The target is the sulfurtransferase complex subunit TusB from Alteromonas.

Target sequence (residues unprefixed): MLINITQAKLDTRQKTLITAALLHNATTSIVFSGDGAYAHVVEQAFLAECVSKSNAESVLHVHVIKEDATARGVTLSQAVNPLDYQGFAALTSTFNQMVTF

Starting antibody Fv (heavy chain H:, light chain L:, each numbered sequentially): VH: EVQLVESGGDLVKPGGSLKLSCAASGFTFSDYYMSWVRQTPDKRLEWVATISKGGGSTYYPDSVKGRFTISRDNAKNTLYLQMSSLKSEDSAMYYCARVNMVNGVFFEYWGQGTLVTVSA VL: DIVMTQSPSSLTVTAGEKVTMSCTSSQSFAENKERSLGITWYQQKPGQPPKVLIYWLFLRASGVPDRFTGSGSGTDFTLTISSVQAEDLAVYYCQNYQRRSWTFGGGTKLELK

Backbone model:
């Protein structure tokens, strides 16, 4: 399951959905795109909690669009993988299911 | 700097037992899944065992299940592999590896290995 | 129970040539394409432990030159070196992760002519 975060903040309902995705999917991928580049910093405590729950039965992948972070002056966290636009296109073409916030 | 130092490799006879150790430093050991991966003399790589952060879950391939036990001591930053009923096909370089579980599932850091030889 | 098969077992090339090597899974990931993101490539130079080169199918690990690219889908995955350098002499391994299990390909040895 791919979760594309385009907002600078997440509400409680969106965080609950992300947590449920981690419990019910063998692989969950989060990508921070557009204004979502702010969210990987703003929601750092929530992301750290999600990362701590990644395990052999339910794996979490976390990415930030490098160009979107640069355009917004956001410094990339060490906990996330930067993607360029080509990597983003490859990511979105790989998944059959995407949820956008 | 992440460092993983394996020890305890030796020459043993078939049916024998051996305990390997891996001393970890440069990271918060208890935050990571850890694994043993071996390389046989023909240079093939084989995953041997994986243990969860707190040690509550362990995983093995069928080739070693029931003969090998992975364990950890988070207070000592040490990973262990207890091997028993050793066979000649267990002869290999045994690597300690830190597992990435966030951005892919792979062996991110490897030690230099400890050599196990099972020979009559 | 996924078997990863690498080909060729060895390559001999001239410096500056483009090389490709393949890794084929015994099961197709076409119905669940996100499983292909569990493909990892390792480089092992003589006398050294393996080192991660490509993870997540196509992402280069830190410090890995852009001449290395990973790609693939379904059953077929490739590592490409656009212009081979002397320091690229190594054995290359693919690895797949499926729920609680890591499986390696048999390796491809890269040699210079």
């Amino acid at each position: 399951m791919l979760i594309n975060i385009t907002q600078a903040k997440l509400d409680t309902r969106q965080k609950t959905l992300i947590t449920a995705a981690l419990l019910h999917n063998a692989t969950t991928s989060i990508v921070f795109s557009g204004d979502g580049a702010y969210a990987h910093v703003v929601e750092q405590a929530f992301l750290a909690e999600c990362v701590s729950k990644s395990n052999a039965e339910s794996v979490l992948h976390v990415h930030v669009i490098k160009e979107d972070a640069t355009a917004r002056g956001v410094t990339l966290s060490q906990a996330v993988n930067p993607l360029d636009y080509q990597g983003f296109a490859a990511l979105t073409s790989t998944f059959n299911q995407m949820v956008t916030f | 700097e992440v460092q993983l130092v394996e020890s305890g490799g030796d020459l043993v006879k078939p049916g024998g037992s051996l305990k390997l150790s891996c001393a970890a430093s440069g990271f918060t050991f208890s935050d990571y899944y850890m694994s043993w991966v071996r390389q046989t003399p023909d240079k093939r790589l084989e995953w041997v065992a994986t243990i969860s952060k707190g040690g509550g879950s362990t995983y093995y391939p069928d080739s070693v299940k029931g003969r090998f036990t992975i364990s950890r001591d988070n207070a000592k930053n040490t990973l262990y592999l207890q091997m028993s009923s050793l066979k000649s096909e267990d002869s290999a370089m045994y690597y300690c590896a830190r597992v990435n579980m966030v951005n892919g599932v792979f062996f991110e850091y490897w030690g230099q290995g400890t050599l196990v030889t099972v020979s009559a | 129970d996924i078997v990863m098969t690498q080909s060729p077992s060895s390559l001999t090339v001239t410096a500056g040539e483009k090389v490709t090597m393949s890794c084929t899974s015994s099961q197709s990931f076409a119905e669940n394409k996100e499983r292909s993101l569990g493909i990892t490539w390792y480089q092992q130079k003589p006398g050294q432990p393996p080192k991660v080169l490509i993870y997540w199918l196509f992402l280069r690990a830190s410090g890995v030159p852009d001449r290395f690219t990973g790609s693939g889908s379904g059953t077929d995955f490739t590592l490409t070196i656009s212009s081979v350098q002397a320091e690229d002499l190594a054995v290359y391994y693919c690895q797949n992760y499926q729920r609680r299990s890591w499986t390696f390909g048999g390796g491809t040895k890269l040699e210079l002519k």

All structures and binding changes described here were computed, and none was measured.

The first variant combined H:Y33S and H:V102Y and was a poorer predicted binder than the starting design, its parent. In CDR-H1, H:Tyr33 had packed against Asn55 and Ala56 in a target loop and hydrogen-bonded to the Ala56 backbone. In CDR-H3, H:Val102 had rested on Val51 while its backbone bonded to His61. The variant could not be placed reliably, so its contacts were unknown. Serine may have been too short, tyrosine too bulky, or both.

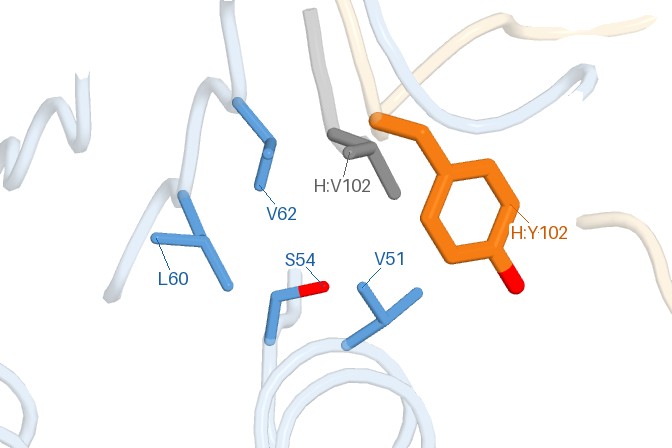
H:V102Y near Val51, Ser54, Leu60 and Val62, with the old side chain in gray, the new one in orange and target residues in blue. Each close-up shows one of several predicted models, with close polar atoms joined by dashes; the discussion ignores those that don't recur across predictions.

H:K53T with L:Y97G gave a predicted loss. H:Lys53 in CDR-H2 had hydrogen-bonded to the backbone of Ser52, and L:Tyr97 in CDR-L3 to that of Ala56. Threonine has much less reach than lysine, and glycine has no side chain, so both bonds were probably out of range. The binding geometry was too uncertain to confirm this.

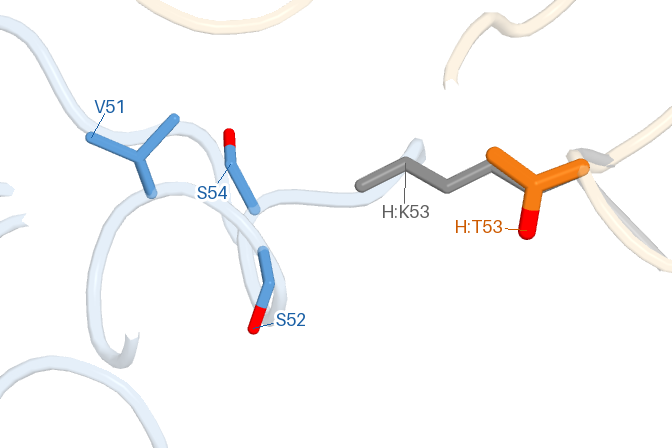
H:K53T near Val51, Ser52 and Ser54, with the variant laid onto the parent's pose.

Predicted affinity was lower for H:Y33Q together with H:V102Y. Glutamine can hydrogen-bond, but it lacks the flat ring that H:Tyr33 laid against Asn55 and Ala56. No dependable placement emerged, and because the tyrosine at H:102 was again present, the effect of glutamine could not be separated out.

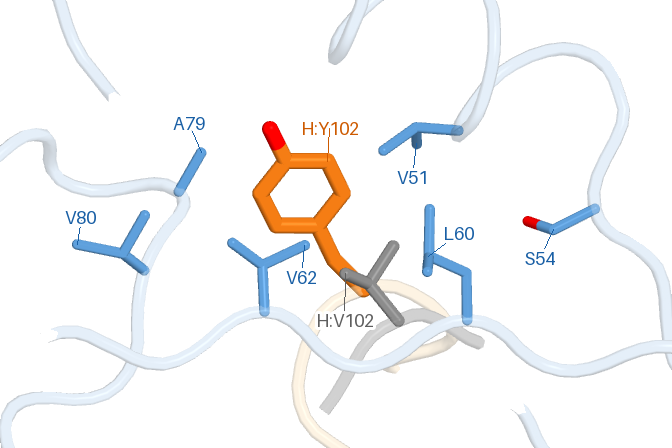
H:V102Y among Val51, Ser54, Leu60, Val62, Ala79 and Val80.

H:V102T alone produced a predicted loss. Threonine keeps valine's branched shape but swaps a methyl for a hydroxyl, which may have made a less suitable neighbor for the nonpolar Val51. With the pose unresolved, that explanation was tentative and applied only to this parent.

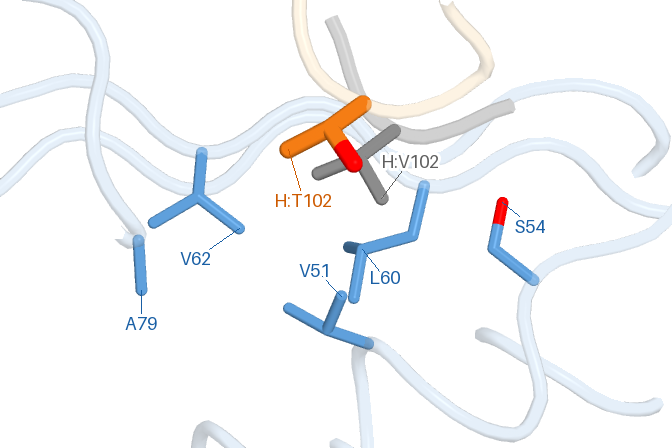
H:V102T with Val51, Ser54, Leu60, Val62 and Ala79.

The H:Y59V variant was a poorer predicted binder. H:Tyr59 in CDR-H2 had packed on Ala56 and hydrogen-bonded to Glu57. Valine is shorter and has no hydroxyl to offer a carboxylate, a plausible cause of the loss, although the modelled complex was too uncertain to show it.

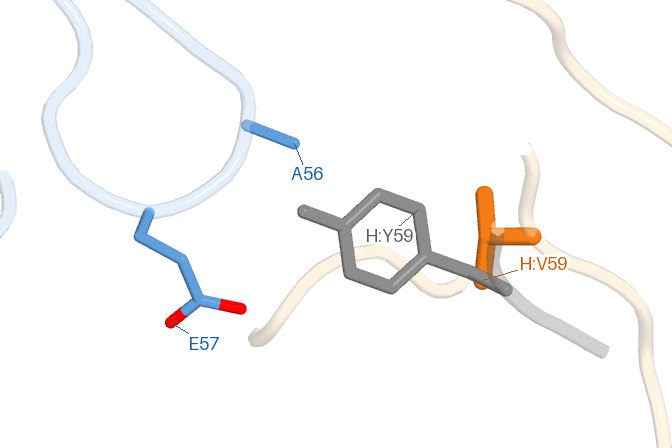
H:Y59V beside Ala56 and Glu57.

Pairing H:Y33F with L:Y55H lowered predicted affinity. Phenylalanine kept the ring at H:33 but removed the hydroxyl that could bond to the Ala56 backbone. L:Tyr55, a framework residue, had packed on and hydrogen-bonded to Asn81 in a target strand. The variant had no trustworthy pose, and the loss could not be assigned to either mutation.

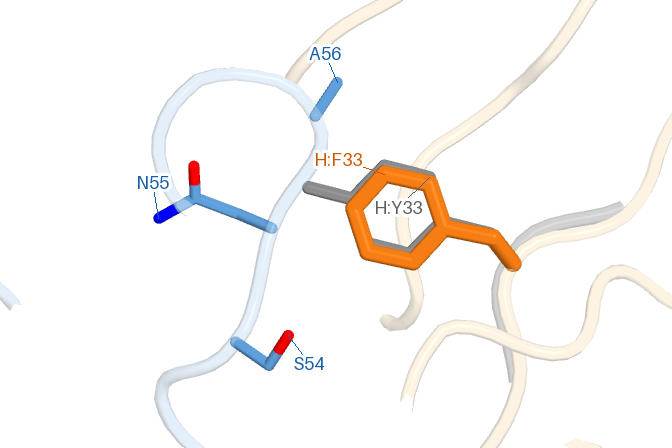
H:Y33F beside Ser54, Asn55 and Ala56.

For H:Y33A, the result was a predicted loss. Its placement was also uncertain, but this variant isolated the position. A methyl group could supply neither the broad packing against Asn55 and Ala56 nor the hydrogen bond, suggesting that the tyrosine helped hold this target loop.

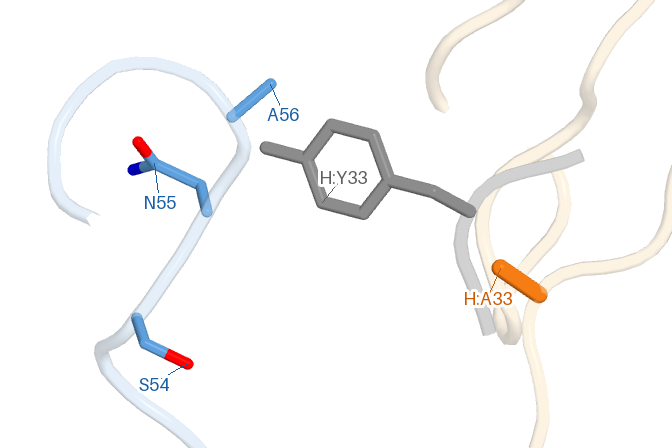
H:Y33A next to Ser54, Asn55 and Ala56.

L:G38Y gave a predicted gain and became the new parent. L:Gly38 in CDR-L1 had made no lasting contact with the target. The tyrosine packed against the strand residues Thr27 and Val59 and hydrogen-bonded to Thr27. It apparently filled unused space with a ring suited to their methyl groups and a hydroxyl suited to a polar partner. Elsewhere, H:Asn103 gained packing on His61 and L:Leu37 on Leu91, while L:Leu59 lost its packing on Leu83.

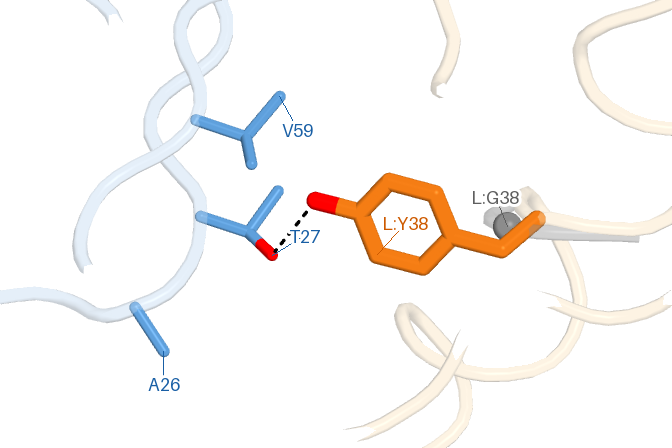
L:G38Y with Ala26, Thr27 and Val59.

With H:N103D and L:Y97R, predicted affinity was lower than the parent's. H:Asn103 in CDR-H3 had packed on His61 and Asn81 and hydrogen-bonded to both, as well as to the Val62 backbone. Aspartate kept only the bond to Asn81, perhaps because it lacks the amide's hydrogen-bond donor. L:Arg97 preserved the bond to the Ala56 backbone, and L:Arg99 gained a salt bridge to Glu57. The contacts pointed toward the aspartate as the cause, though it was not tested alone.

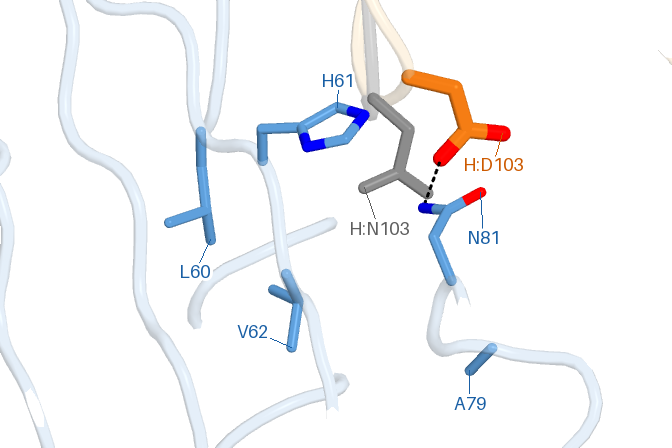
H:N103D among Leu60, His61, Val62, Ala79 and Asn81.

H:V102T, now made on the parent carrying L:Tyr38, left predicted affinity essentially unchanged, and valine stayed. The packing on Val51 gave way to a backbone hydrogen bond to His61. Next door, H:Asn103 lost its contacts with His61 and Val62, while the light chain picked up Asn96 and Leu83. These exchanges may have cancelled out. The cost of threonine thus seemed to depend on the surrounding interface.

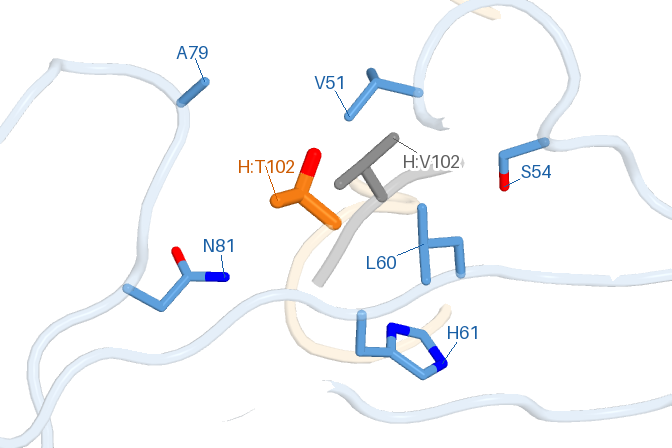
H:V102T near Val51, Leu60, His61 and Asn81.

The combination of H:G104L and L:Y55F was a much poorer predicted binder. H:Gly104 had hydrogen-bonded to His61 through its backbone, and L:Tyr55 to Asn81 through a hydroxyl that phenylalanine lacks. Glycine permits tight turns and close approach, so leucine may have crowded the target or distorted CDR-H3. That remained conjecture, since the mutations came together and no credible binding mode was found.

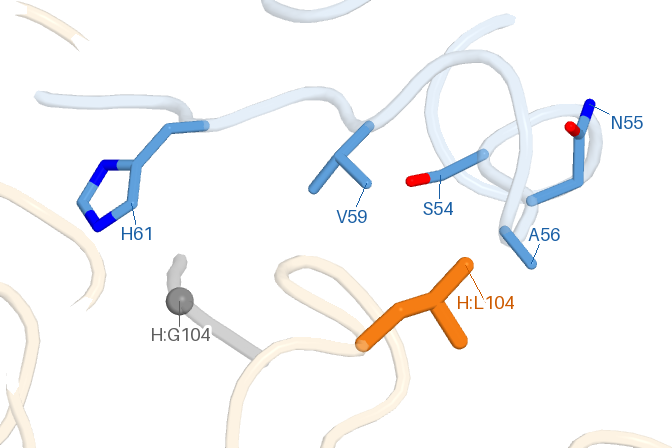
H:G104L near Asn55, Ala56, Val59 and His61, with the variant superimposed on the parent's pose.

A predicted loss followed H:V105T. Like the valine it replaced in CDR-H3, threonine packed on Val59, but it brought a polar group to a hydrophobic contact. H:Asn103 also lost its hold on His61, and L:Leu37 its packing on Leu91. New contacts elsewhere, including a bond from H:Lys53 to the Val51 backbone, apparently did not compensate.

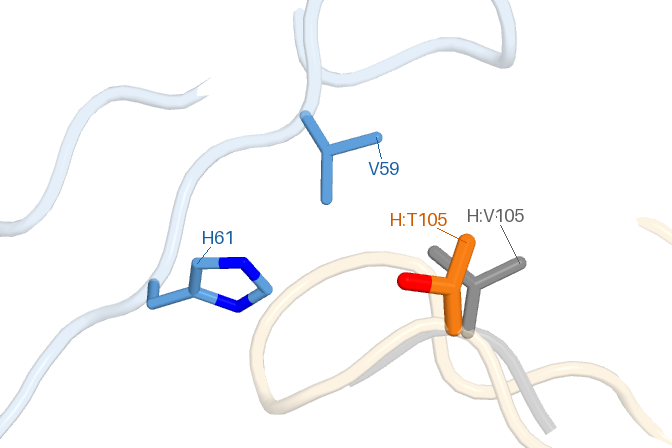
H:V105T beside Val59 and His61.

L:L59S was neutral for predicted binding and was not kept. In this parent, L:Leu59 of CDR-L2 only grazed His61, His63 and Leu83, and serine made no persistent contact. Some heavy-chain contacts with Ser52, Ser54 and Ala56 disappeared, while backbone bonds to His61 and Asn96 appeared. The leucine probably contributed too little for its removal to matter.

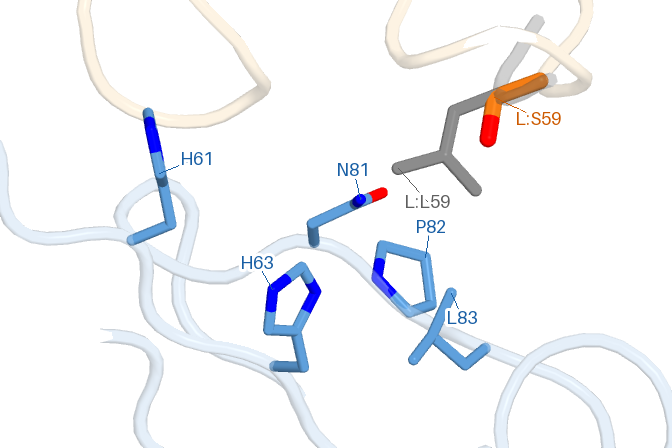
L:L59S near His61, His63 and Leu83.

L:E34W with L:Y55L also made no clear difference to predicted affinity, leaving the parent in place. In CDR-L1, tryptophan retained the glutamate's packing on Phe95, extended it to Thr27 and formed a backbone hydrogen bond with Thr94. Leucine at L:55 gave up the contacts with Asn81, and H:Asn103 lost those with His61. Either the effects offset each other or each was small. A larger contact surface at L:34 had not been enough to improve the pair.

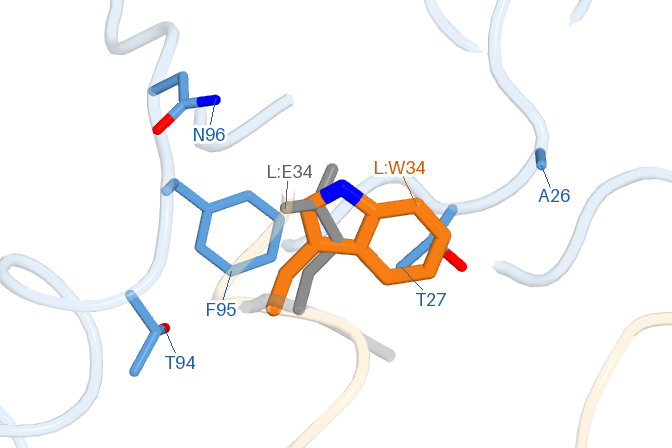
L:E34W with Thr27, Thr94 and Phe95.

H:K53R together with H:M101V made a better predicted binder, and both mutations were carried forward. Arginine hydrogen-bonded to the backbone of Ser54, whereas lysine had bonded to that of Ser52. In CDR-H3, H:Val101 kept methionine's backbone bond to Ser54 and its packing on Asn55 but no longer reached Ala56. That residue gained packing from H:Tyr33 and lost it from H:Tyr59. The guanidinium group may have suited the loop's carbonyls, and branched valine may have steadied CDR-H3, but neither mutation could be credited alone.

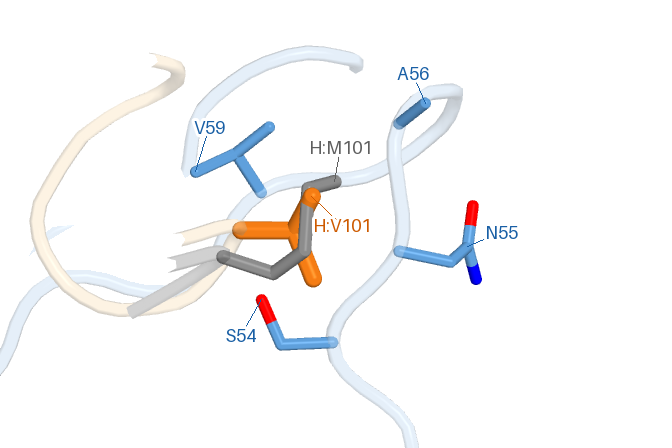
H:M101V with Ser54, Asn55, Ala56 and Val59.

L:Y55P brought a large predicted gain and joined the parent. The tyrosine's hydrogen bond to Asn81 was lost, and proline made no stable contact with the target, so the contacts did not explain the gain. Proline restricts the backbone and might have favorably shaped the adjoining CDR-L2. Simply removing the aromatic ring was a less convincing explanation, since leucine here had brought no gain, albeit alongside another mutation and in an earlier parent.

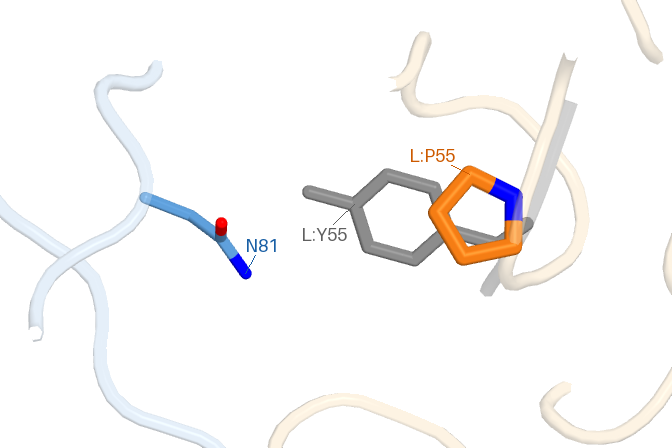
L:Y55P near Asn81.

Predicted affinity was far lower with H:N103M and H:F106E. In the parent, H:Asn103 had hydrogen-bonded to Asn81 and to the backbones of Leu60 and Val62. Methionine still packed on Asn81 but replaced that network with a backbone bond to His61. Neither phenylalanine nor glutamate at H:106 held a steady target contact, so any effect there was presumably indirect. H:Val101 also lost Ser54 and Asn55, and H:Tyr59 lost Glu57, although H:Arg53 gained bonds to Val51 and Ser54.

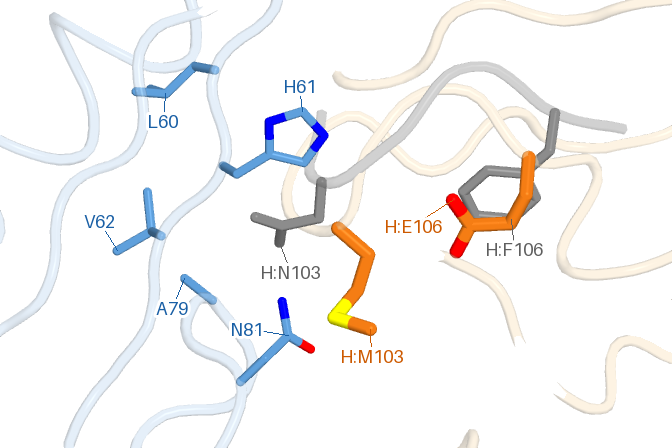
H:N103M and H:F106E, shown with Leu60, His61, Val62 and Asn81.

H:N103M by itself gave a large predicted loss, so the glutamate was not needed for such a drop. Methionine again packed on Asn81 and bonded to His61 through its backbone, without the hydrogen bonds to Leu60, Val62 and Asn81. Added light-chain contacts with Thr94 and Thr27 did not rescue it. Together with the aspartate variant, this suggested that the site favored a short, neutral amide able both to donate and to accept hydrogen bonds.

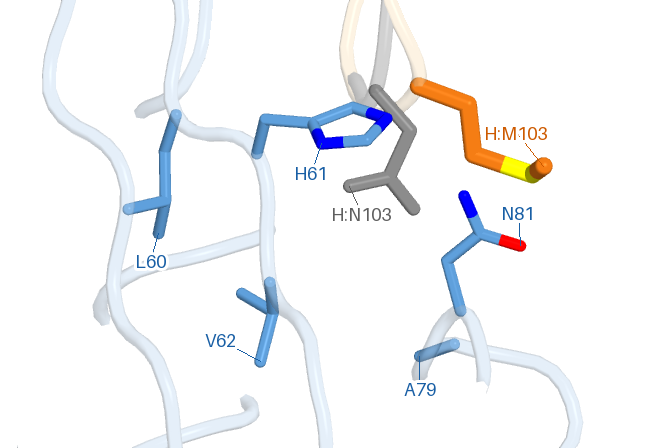
H:N103M among Leu60, His61, Val62, Ala79 and Asn81.

The best design overall carried H:K53R, H:M101V, L:G38Y and L:Y55P. It was a much better predicted binder than the starting Fv, and its interface was modelled with confidence.

Final sequence: VH: EVQLVESGGDLVKPGGSLKLSCAASGFTFSDYYMSWVRQTPDKRLEWVATISRGGGSTYYPDSVKGRFTISRDNAKNTLYLQMSSLKSEDSAMYYCARVNVVNGVFFEYWGQGTLVTVSA VL: DIVMTQSPSSLTVTAGEKVTMSCTSSQSFAENKERSLYITWYQQKPGQPPKVLIPWLFLRASGVPDRFTGSGSGTDFTLTISSVQAEDLAVYYCQNYQRRSWTFGGGTKLELK

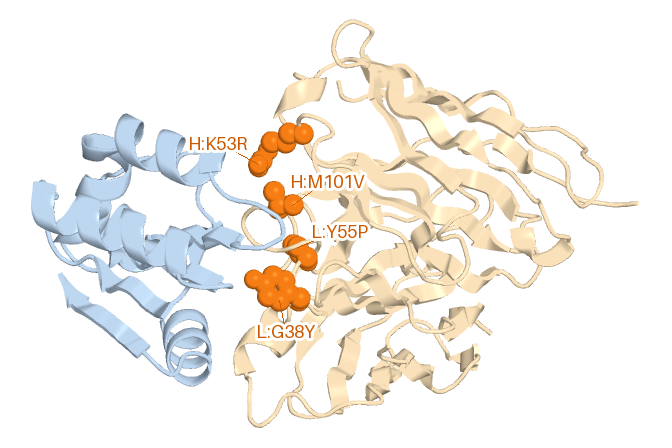
The whole final complex, with the target in pale blue, the binder in pale orange and the side chains that differ from the start as orange spheres.

The predictions favored a binder that held both the target's strands and the loop from Ser54 to Glu57. On the strands, the clearest preferences were asparagine at H:103, bonding to Leu60, Val62 and Asn81, tyrosine at L:38 against Thr27 and Val59, and nonpolar valine at H:105 on Val59. At the loop, they favored tyrosines at H:33 and H:59, offering packing and hydrogen bonds to Asn55, Ala56 and Glu57, along with the pairing of H:Arg53 and H:Val101 at Ser54. Proline was strongly favored at L:55 despite making no steady contact.

Other contacts persisted, with less evidence on their individual worth. L:Tyr97 bonded to Ala56, L:Arg100 formed a salt bridge with Glu57, and L:Leu37, L:Trp56 and L:Phe58 together covered the patch around Ala90, Leu91, Thr94 and Phe95. Valine at H:102, on Val51, was never bettered, while L:59 tolerated serine.

The predictions argued against shrinking the tyrosines at H:33 and H:59, replacing the amide at H:103 with a hydrophobic side chain, and adding polarity at H:105. They also cautioned against acid at H:103, bulk at H:102 or H:104, and short side chains at H:53 or L:97, although those changes were seen only in combination with others.